Biochemist: The target is the archaeal DNA/RNA-binding protein Alba: MEQPTIEPISQKERAIPQAAQPKPAAGPAPAAMKDKKPESPRQDDNVVYIGKKDVMGYVLAVVTNFNRGSTEVVIKARGQLISRAVDVEEIVKRRFLPNVKIKGIRVMTEDLQNRTGQQSNVSAIEIILSK

The starting binder is a nanobody: QVQLQESGGGLVQAGGSLRLSCAASGSVSKNNMMGWYRQAPGKQREFVAISYKGKIIQAGSVKGRFTISRDNAKNTVYLQMNSLEPEDTAVYYCNVFKKMPFYWGQGTQVTVSA

Predicted starting complex, target first:
């Protein structure tokens, strides 16, 4: 049995360079968004916030959102976690859901303030995936 | 760094069953995804089922017919395939994800005759 021909995942083709300066985001967790009223569909139900856990956990969160019927999923990440957002989306597209496409990518600066009033600026990304 | 050995493929009539096994050796833990992909003639390799930290995800085309299970003590993943159809004919590959790159086995042929 010969090794099958596998389409390579080229590491040189990663498109998004990592910013070197942002402080680790201990920042606003998705949990702050859970205080809302318990009624209408929430836009955040199709949002996956990238954290420091294993990449596969975030990949499966995206896949599960699509499997439940979402037509779009938005991947959000800050600072050092931006490269993980790119890893998550490429794994979803190449290994799980090849019909999913990047609809758009937004990059921005977020101004964060900690509980002592100390401000920081952090780079952030939003990657919009759609069927 | 990771070696994968699939077994259990073969020829089976439509409606039949097969059980695939994949033993992993090397640096694999219960926190790594293990799973199955398949490649039919002339098609790209496609996702079948994975197991990750007790969670199971299956492709829609095999849901209800295929069941993945995992023995972490043996670093072995299984694919129980029931109600097989000719469209399930493919080479089935075991897969482990740790980081990039993915680790693949050599594949085991499953042929489902009408």
């Amino acid at each position: 049995m010969e090794q099958p021909t596998i389409e390579p995942i080229s590491q040189k083709e990663r498109a998004i360079p990592q910013a070197a300066q942002p402080k680790p985001a201990a920042g606003p967790a998705p949990a702050a968004m859970k205080d809302k009223k318990p009624e209408s569909p929430r836009q955040d139900d199709n949002v996956v916030y990238i954290g420091k856990k294993d990449v596969m956990g975030y990949v499966l969160a995206v896949v599960t959102n699509f499997n439940r019927g979402s037509t779009e999923v938005v991947i959000k990440a800050r600072g050092q976690l931006i490269s993980r957002a790119v890893d998550v989306e490429e794994i979803v597209k190449r290994r799980f859901l090849p019909n999913v496409k990047i609809k758009g990518i937004r990059v921005m600066t977020e101004d964060l303030q900690n509980r002592t009033g100390q401000q920081s600026n952090v780079s952030a990304i939003e990657i919009i995936l759609s069927k | 760094q990771v070696q994968l050995q699939e077994s259990g493929g073969g020829l089976v009539q439509a409606g039949g069953s097969l059980r695939l096994s994949c033993a992993a050796s090397g640096s694999v833990s219960k926190n790594n995804m293990m799973g199955w992909y398949r490649q039919a003639p002339g098609k790209q390799r496609e996702f079948v089922a994975i197991s990750y930290k007790g969670k199971i995800i299956q492709a829609g085309s095999v849901k209800g017919r295929f069941t993945i299970s995992r023995d972490n003590a043996k670093n072995t993943v299984y694919l129980q395939m029931n109600s097989l159809e000719p469209e399930d004919t493919a080479v089935y590959y075991c897969n482990v994800f740790k980081k990039m790159p993915f680790y693949w086995g050599q594949g085991t042929q499953v042929t489902v005759s009408a």

Where do they meet?

Structural biologist: On Alba's helical residues Met56, Gly57, Leu60 and Ile91, along with loop residues including Asp54, Arg95 and Phe96. The nanobody uses all three CDRs and part of its framework, numbered here sequentially. All structures and outcomes are computed, not measured.

Biochemist: What does Tyr52Asp/Phe97Ile do, in the binder's CDR2 and CDR3?

Structural biologist: It brings a large predicted loss. Tyr52 hydrogen-bonds to Alba's Asp54 and covers Met56, Gly57 and Leu60, while Phe97 lies against Met56 and Ile91. The variant cannot be placed reliably. Losing either ring could matter, as could repulsion between the aspartates.

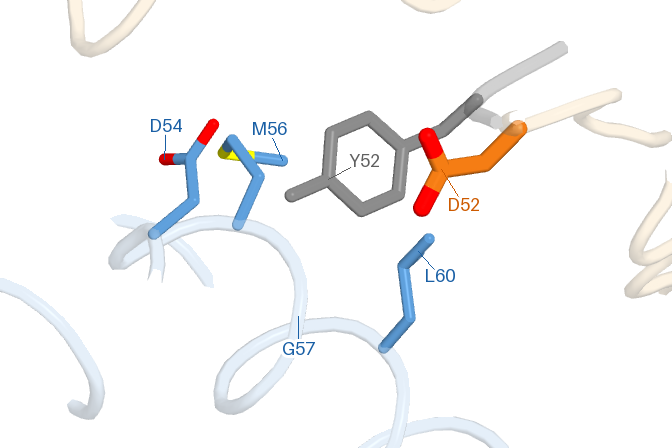
Tyr52Asp, with the old side chain gray, the new one orange, and Alba's Asp54, Met56, Gly57 and Leu60 blue. Throughout, dashed lines are the polar contacts of just the one model drawn; the text counts only contacts that most of the models share.

Biochemist: And Tyr52Phe/Gln58Tyr, both in CDR2?

Structural biologist: Predicted binding is essentially unchanged. In a shifted pose, Phe52 lacks the hydrogen bond but still touches Alba's Asp54, Met56 and Leu60. Neither residue at binder position 58 makes a lasting contact.

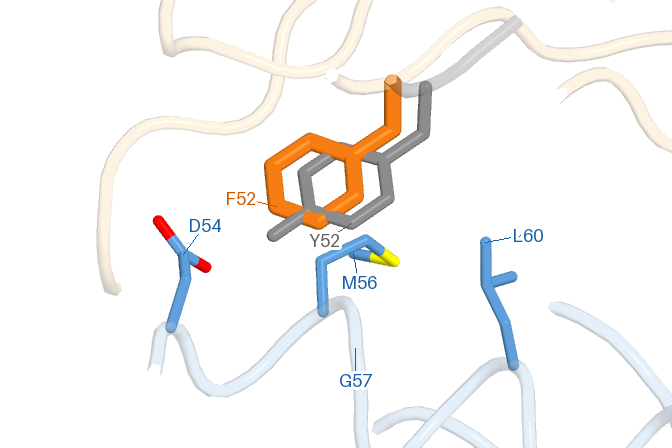
Tyr52Phe beside Alba's Asp54, Met56, Gly57 and Leu60.

Biochemist: What about Tyr52Phe alone?

Structural biologist: Again, predicted binding is about the same. The ring reaches the same target residues as tyrosine, suggesting that the hydroxyl is dispensable. The starting sequence remains the working design.

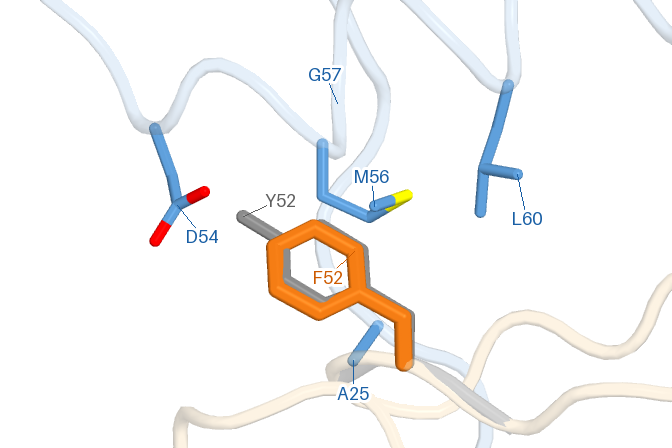
Tyr52Phe near Alba's Asp54, Met56 and Leu60, with the old binder superimposed on the new pose.

Biochemist: How does Tyr52Gly/Phe102Tyr fare?

Structural biologist: It is far less likely to bind, by the model, and has no dependable pose. Glycine removes the ring at 52, while tyrosine adds a hydroxyl where CDR3's Phe102 meets Alba's Ile91 and Arg95. Either could be responsible.

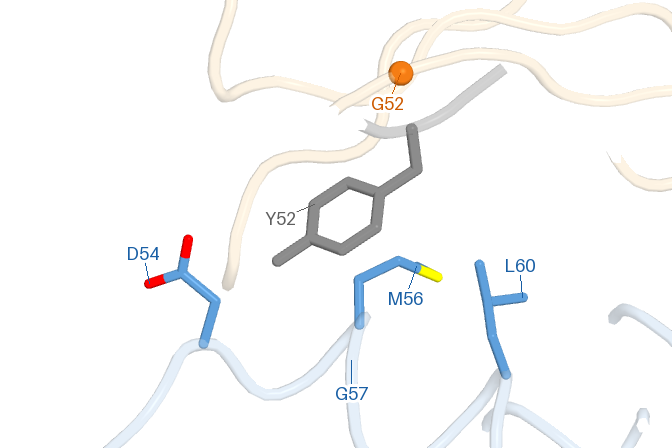
Tyr52Gly superimposed on the earlier pose, by Alba's Asp54, Met56, Gly57 and Leu60.

Biochemist: And Ile50Leu/Phe102Pro?

Structural biologist: Predicted binding is sharply reduced, with no trustworthy placement. Leucine reshapes a CDR2 side chain that rests on Alba's Leu60 and Phe96; proline removes an aromatic ring and constrains CDR3's backbone. Their effects cannot be separated.

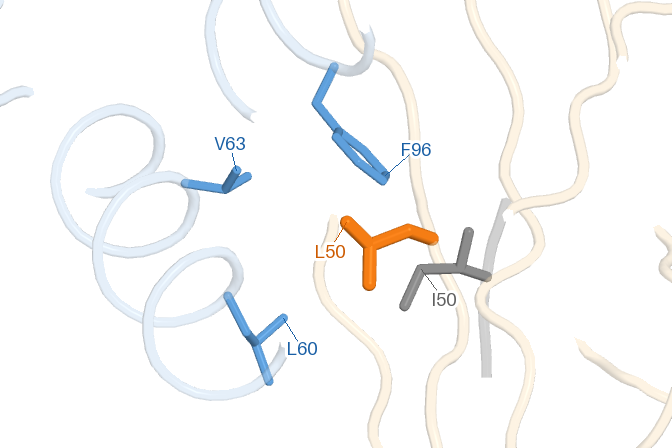
Ile50Leu with Alba's Leu60, Val63 and Phe96.

Biochemist: What happens with Phe102His?

Structural biologist: This alone causes a large predicted loss, leaving the pose uncertain. Histidine is smaller and more polar, so it probably suits Alba's Ile91 and the aliphatic stretch of Arg95 poorly.

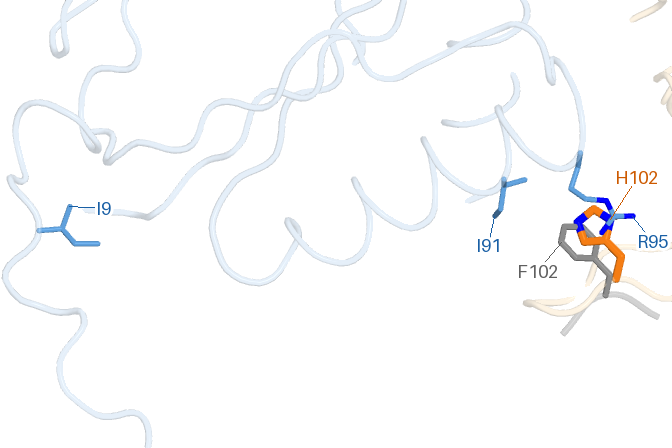
Phe102His among Alba's Ile9, Ile91 and Arg95.

Biochemist: And Tyr52Phe/Lys99Asp?

Structural biologist: That variant is predicted to bind more tightly and becomes the working design. Phe52 stays against Alba's Asp54, Met56 and Leu60 as the pose shifts, and the binder's Met100 reaches Asp87. Since Tyr52Phe alone is neutral, Lys99Asp in CDR3 appears to make the difference. Neither residue at 99 holds a target contact, so the mechanism is unclear.

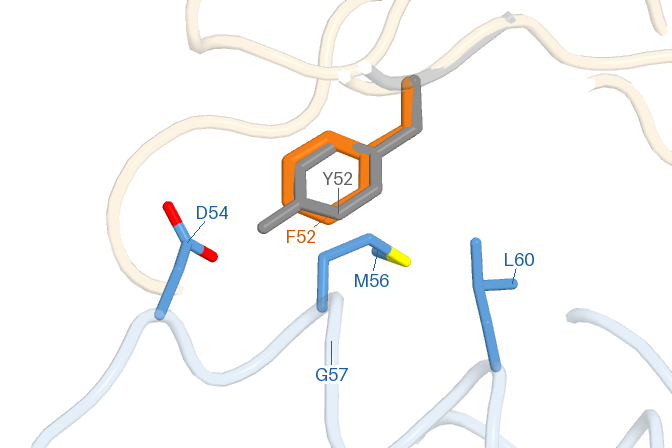
Tyr52Phe against Alba's Asp54, Met56 and Leu60, with the old binder overlaid on the new pose.

Biochemist: What does Met33Ala do in CDR1?

Structural biologist: It is predicted to stabilize the complex, and is kept. Alanine still touches Alba's Met56, and the smaller side chain may let CDR2 settle closer: Ile50 gains contact with Met56, Ile57 reaches Val63, and Lys53 recovers the salt bridge to Asp54 present in the starting design.

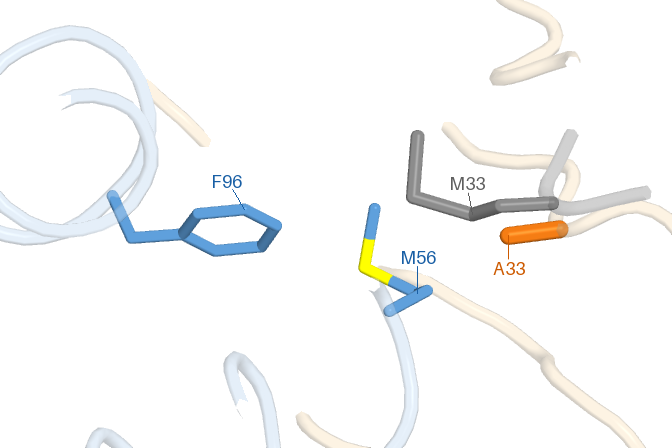
Met33Ala near Alba's Met56 and Phe96.

Biochemist: How about Ile57Tyr/Gln58Tyr in CDR2?

Structural biologist: It is predicted to bind more weakly. Tyr57 keeps Alba's Leu60 but loses Val63, while Tyr58 meets Pro22 in an altered pose. The ring at 57 may be too bulky for this helical surface.

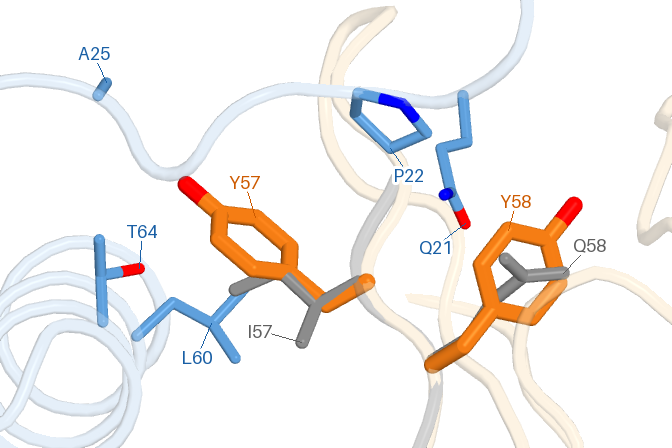
Ile57Tyr/Gln58Tyr near Alba's Pro22, Leu60 and Thr64, with the old binder overlaid on the new pose.

Biochemist: And Ile57Val/Gln58Tyr?

Structural biologist: Predicted binding is improved, and both substitutions carry forward. Val57 touches Alba's Leu60, and Tyr58's backbone hydrogen-bonds to Asn67. Only position 57 differs from the previous variant, so valine is favored over tyrosine there. Both lose Val63, which suggests that fit matters more than that contact.

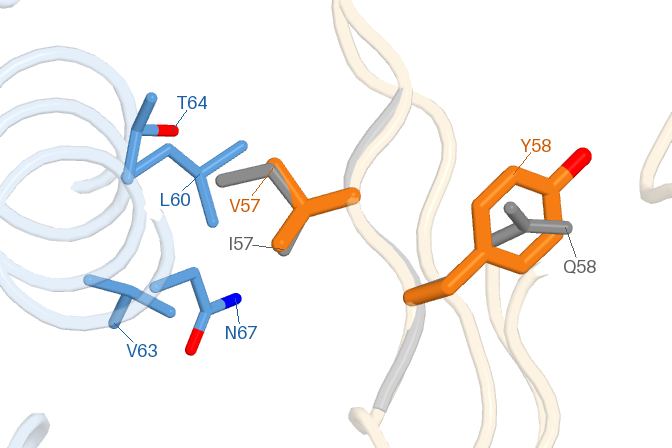
Ile57Val/Gln58Tyr by Alba's Leu60, Val63, Thr64 and Asn67, with the old binder superimposed on the new pose.

Biochemist: What comes of Tyr58Phe/Ala59Trp?

Structural biologist: A predicted loss. The backbone bond at 58 survives, and Trp59 reaches Alba's Val63, Phe66, Asn67 and Leu97, where alanine has no consistent partner. But the binder shifts, separating its Ile50 from Met56 and its Lys55 from Leu60. The added contacts may not repay those lost on the central patch.

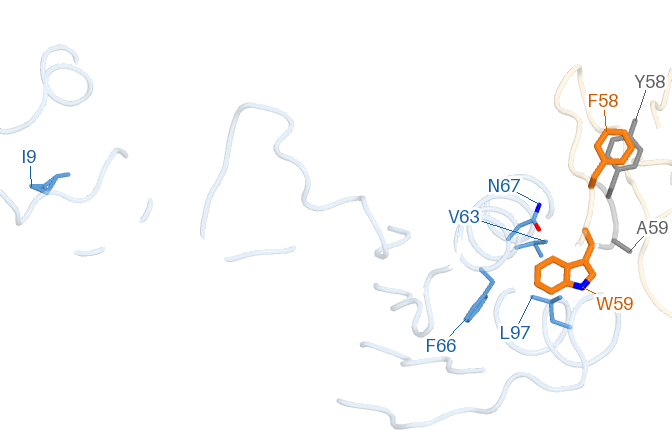
Tyr58Phe/Ala59Trp with Alba's Val63, Phe66, Asn67 and Leu97.

Biochemist: And Ile50Lys/Val57Ile?

Structural biologist: The pair is predicted to destabilize the complex greatly. Lys50 retains Alba's Phe96 but gives up Met56 and Leu60, Ile57 trades Leu60 for Val63, and the Asn67 bond disappears. Earlier working designs tolerate Ile57, so a charge on the hydrophobic patch is the likelier cause.

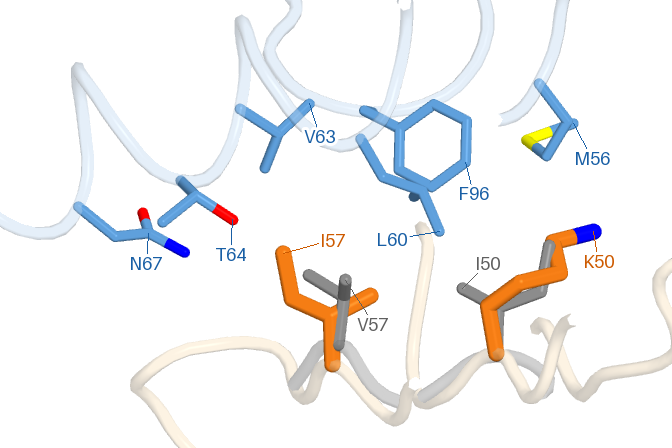
Ile50Lys/Val57Ile among Alba's Met56, Leu60, Val63, Asn67 and Phe96.

Biochemist: What about Ile56Leu in CDR2?

Structural biologist: Predicted binding is about unchanged, so the working design stands. The pose moves, but neither side chain consistently engages Alba.

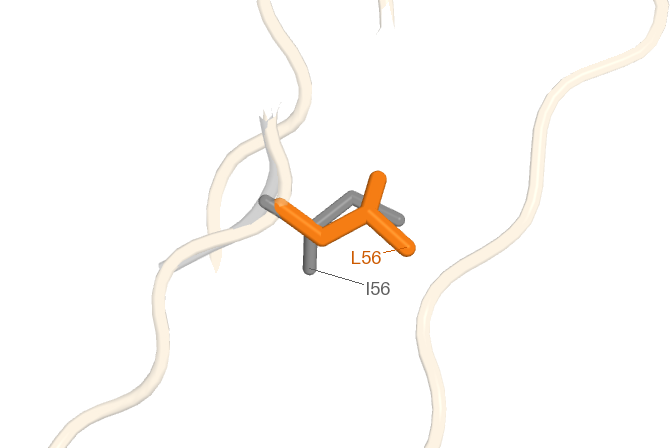
Ile56Leu, with no target residue near enough to draw.

Biochemist: How does Ala33Ile/Tyr58His do?

Structural biologist: By the model, it is much less likely to bind, and no reliable pose emerges. Ala33 only grazes Alba's Met56, and branched isoleucine might crowd that spot, consistent with alanine's advantage over methionine. Histidine could also disturb the backbone bond to Asn67.

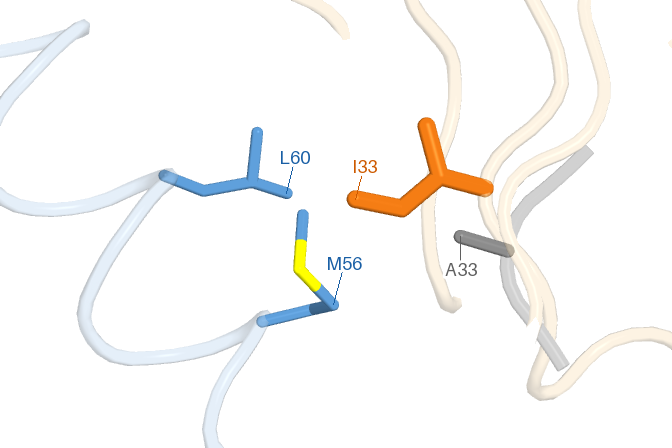
Ala33Ile beside Alba's Met56 and Leu60.

Biochemist: And Ile56Leu/Pro101Thr?

Structural biologist: That is a predicted gain, and both are kept. Leu56 still has no stable contact. Thr101, unlike proline, brushes Alba's Ala15, and the binder's Phe97 adds Val55 as the pose adjusts. With Ile56Leu neutral alone, removing proline probably helps, perhaps by freeing CDR3's backbone.

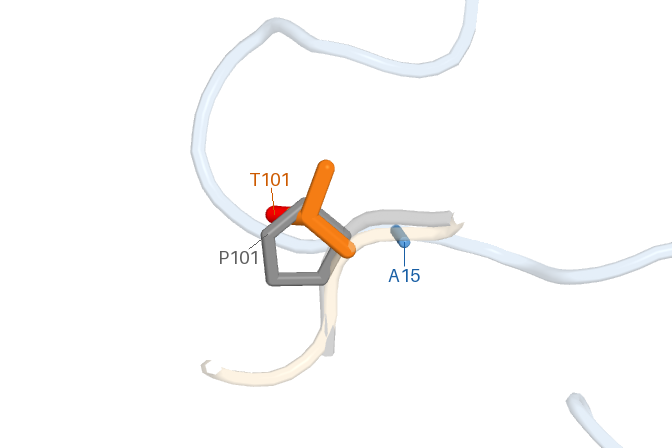
Pro101Thr near Alba's Ala15, with the old binder overlaid on the new pose.

Biochemist: Which design is best overall?

Structural biologist: That one, predicted to bind far more tightly than the start, with a confidently modelled interface. It carries Met33Ala/Tyr52Phe/Ile56Leu/Ile57Val/Gln58Tyr/Lys99Asp/Pro101Thr: QVQLQESGGGLVQAGGSLRLSCAASGSVSKNNAMGWYRQAPGKQREFVAISFKGKLVYAGSVKGRFTISRDNAKNTVYLQMNSLEPEDTAVYYCNVFKDMTFYWGQGTQVTVSA

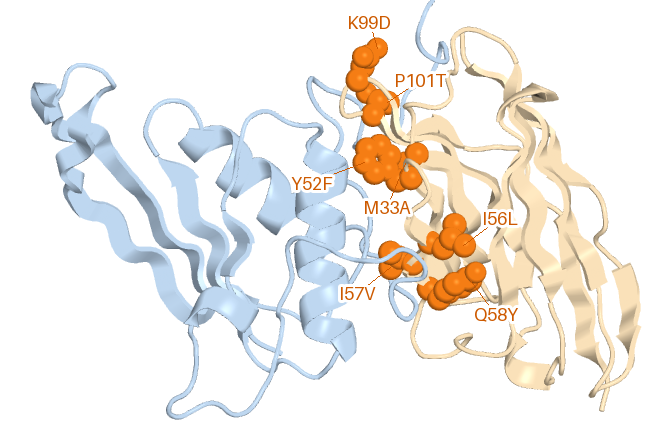
The final complex, with Alba pale blue, the binder pale orange and side chains differing from the start as orange spheres.

Biochemist: So what does Alba want from a binder?

Structural biologist: The predictions favor hydrophobic cover for its Met56, Leu60 and Phe96, supplied by the binder's Phe47, Ile50 and an aromatic ring at 52, with small residues at 33 and 57. In CDR3, Phe97 and Met100 cover Alba's Val55 and Ile91, while Phe102 lies against Arg95. Polar links complete the interface: binder Lys53 to Asp54, Tyr37 to Arg95's backbone, and the backbone at 58 to Asn67. Asp99 and Thr101 seem helpful despite little direct contact. The predictions argue against histidine at 102 and tyrosine at 57, and, less certainly because those substitutions come paired, against charge at 50, losing the ring at 52, or tryptophan at 59.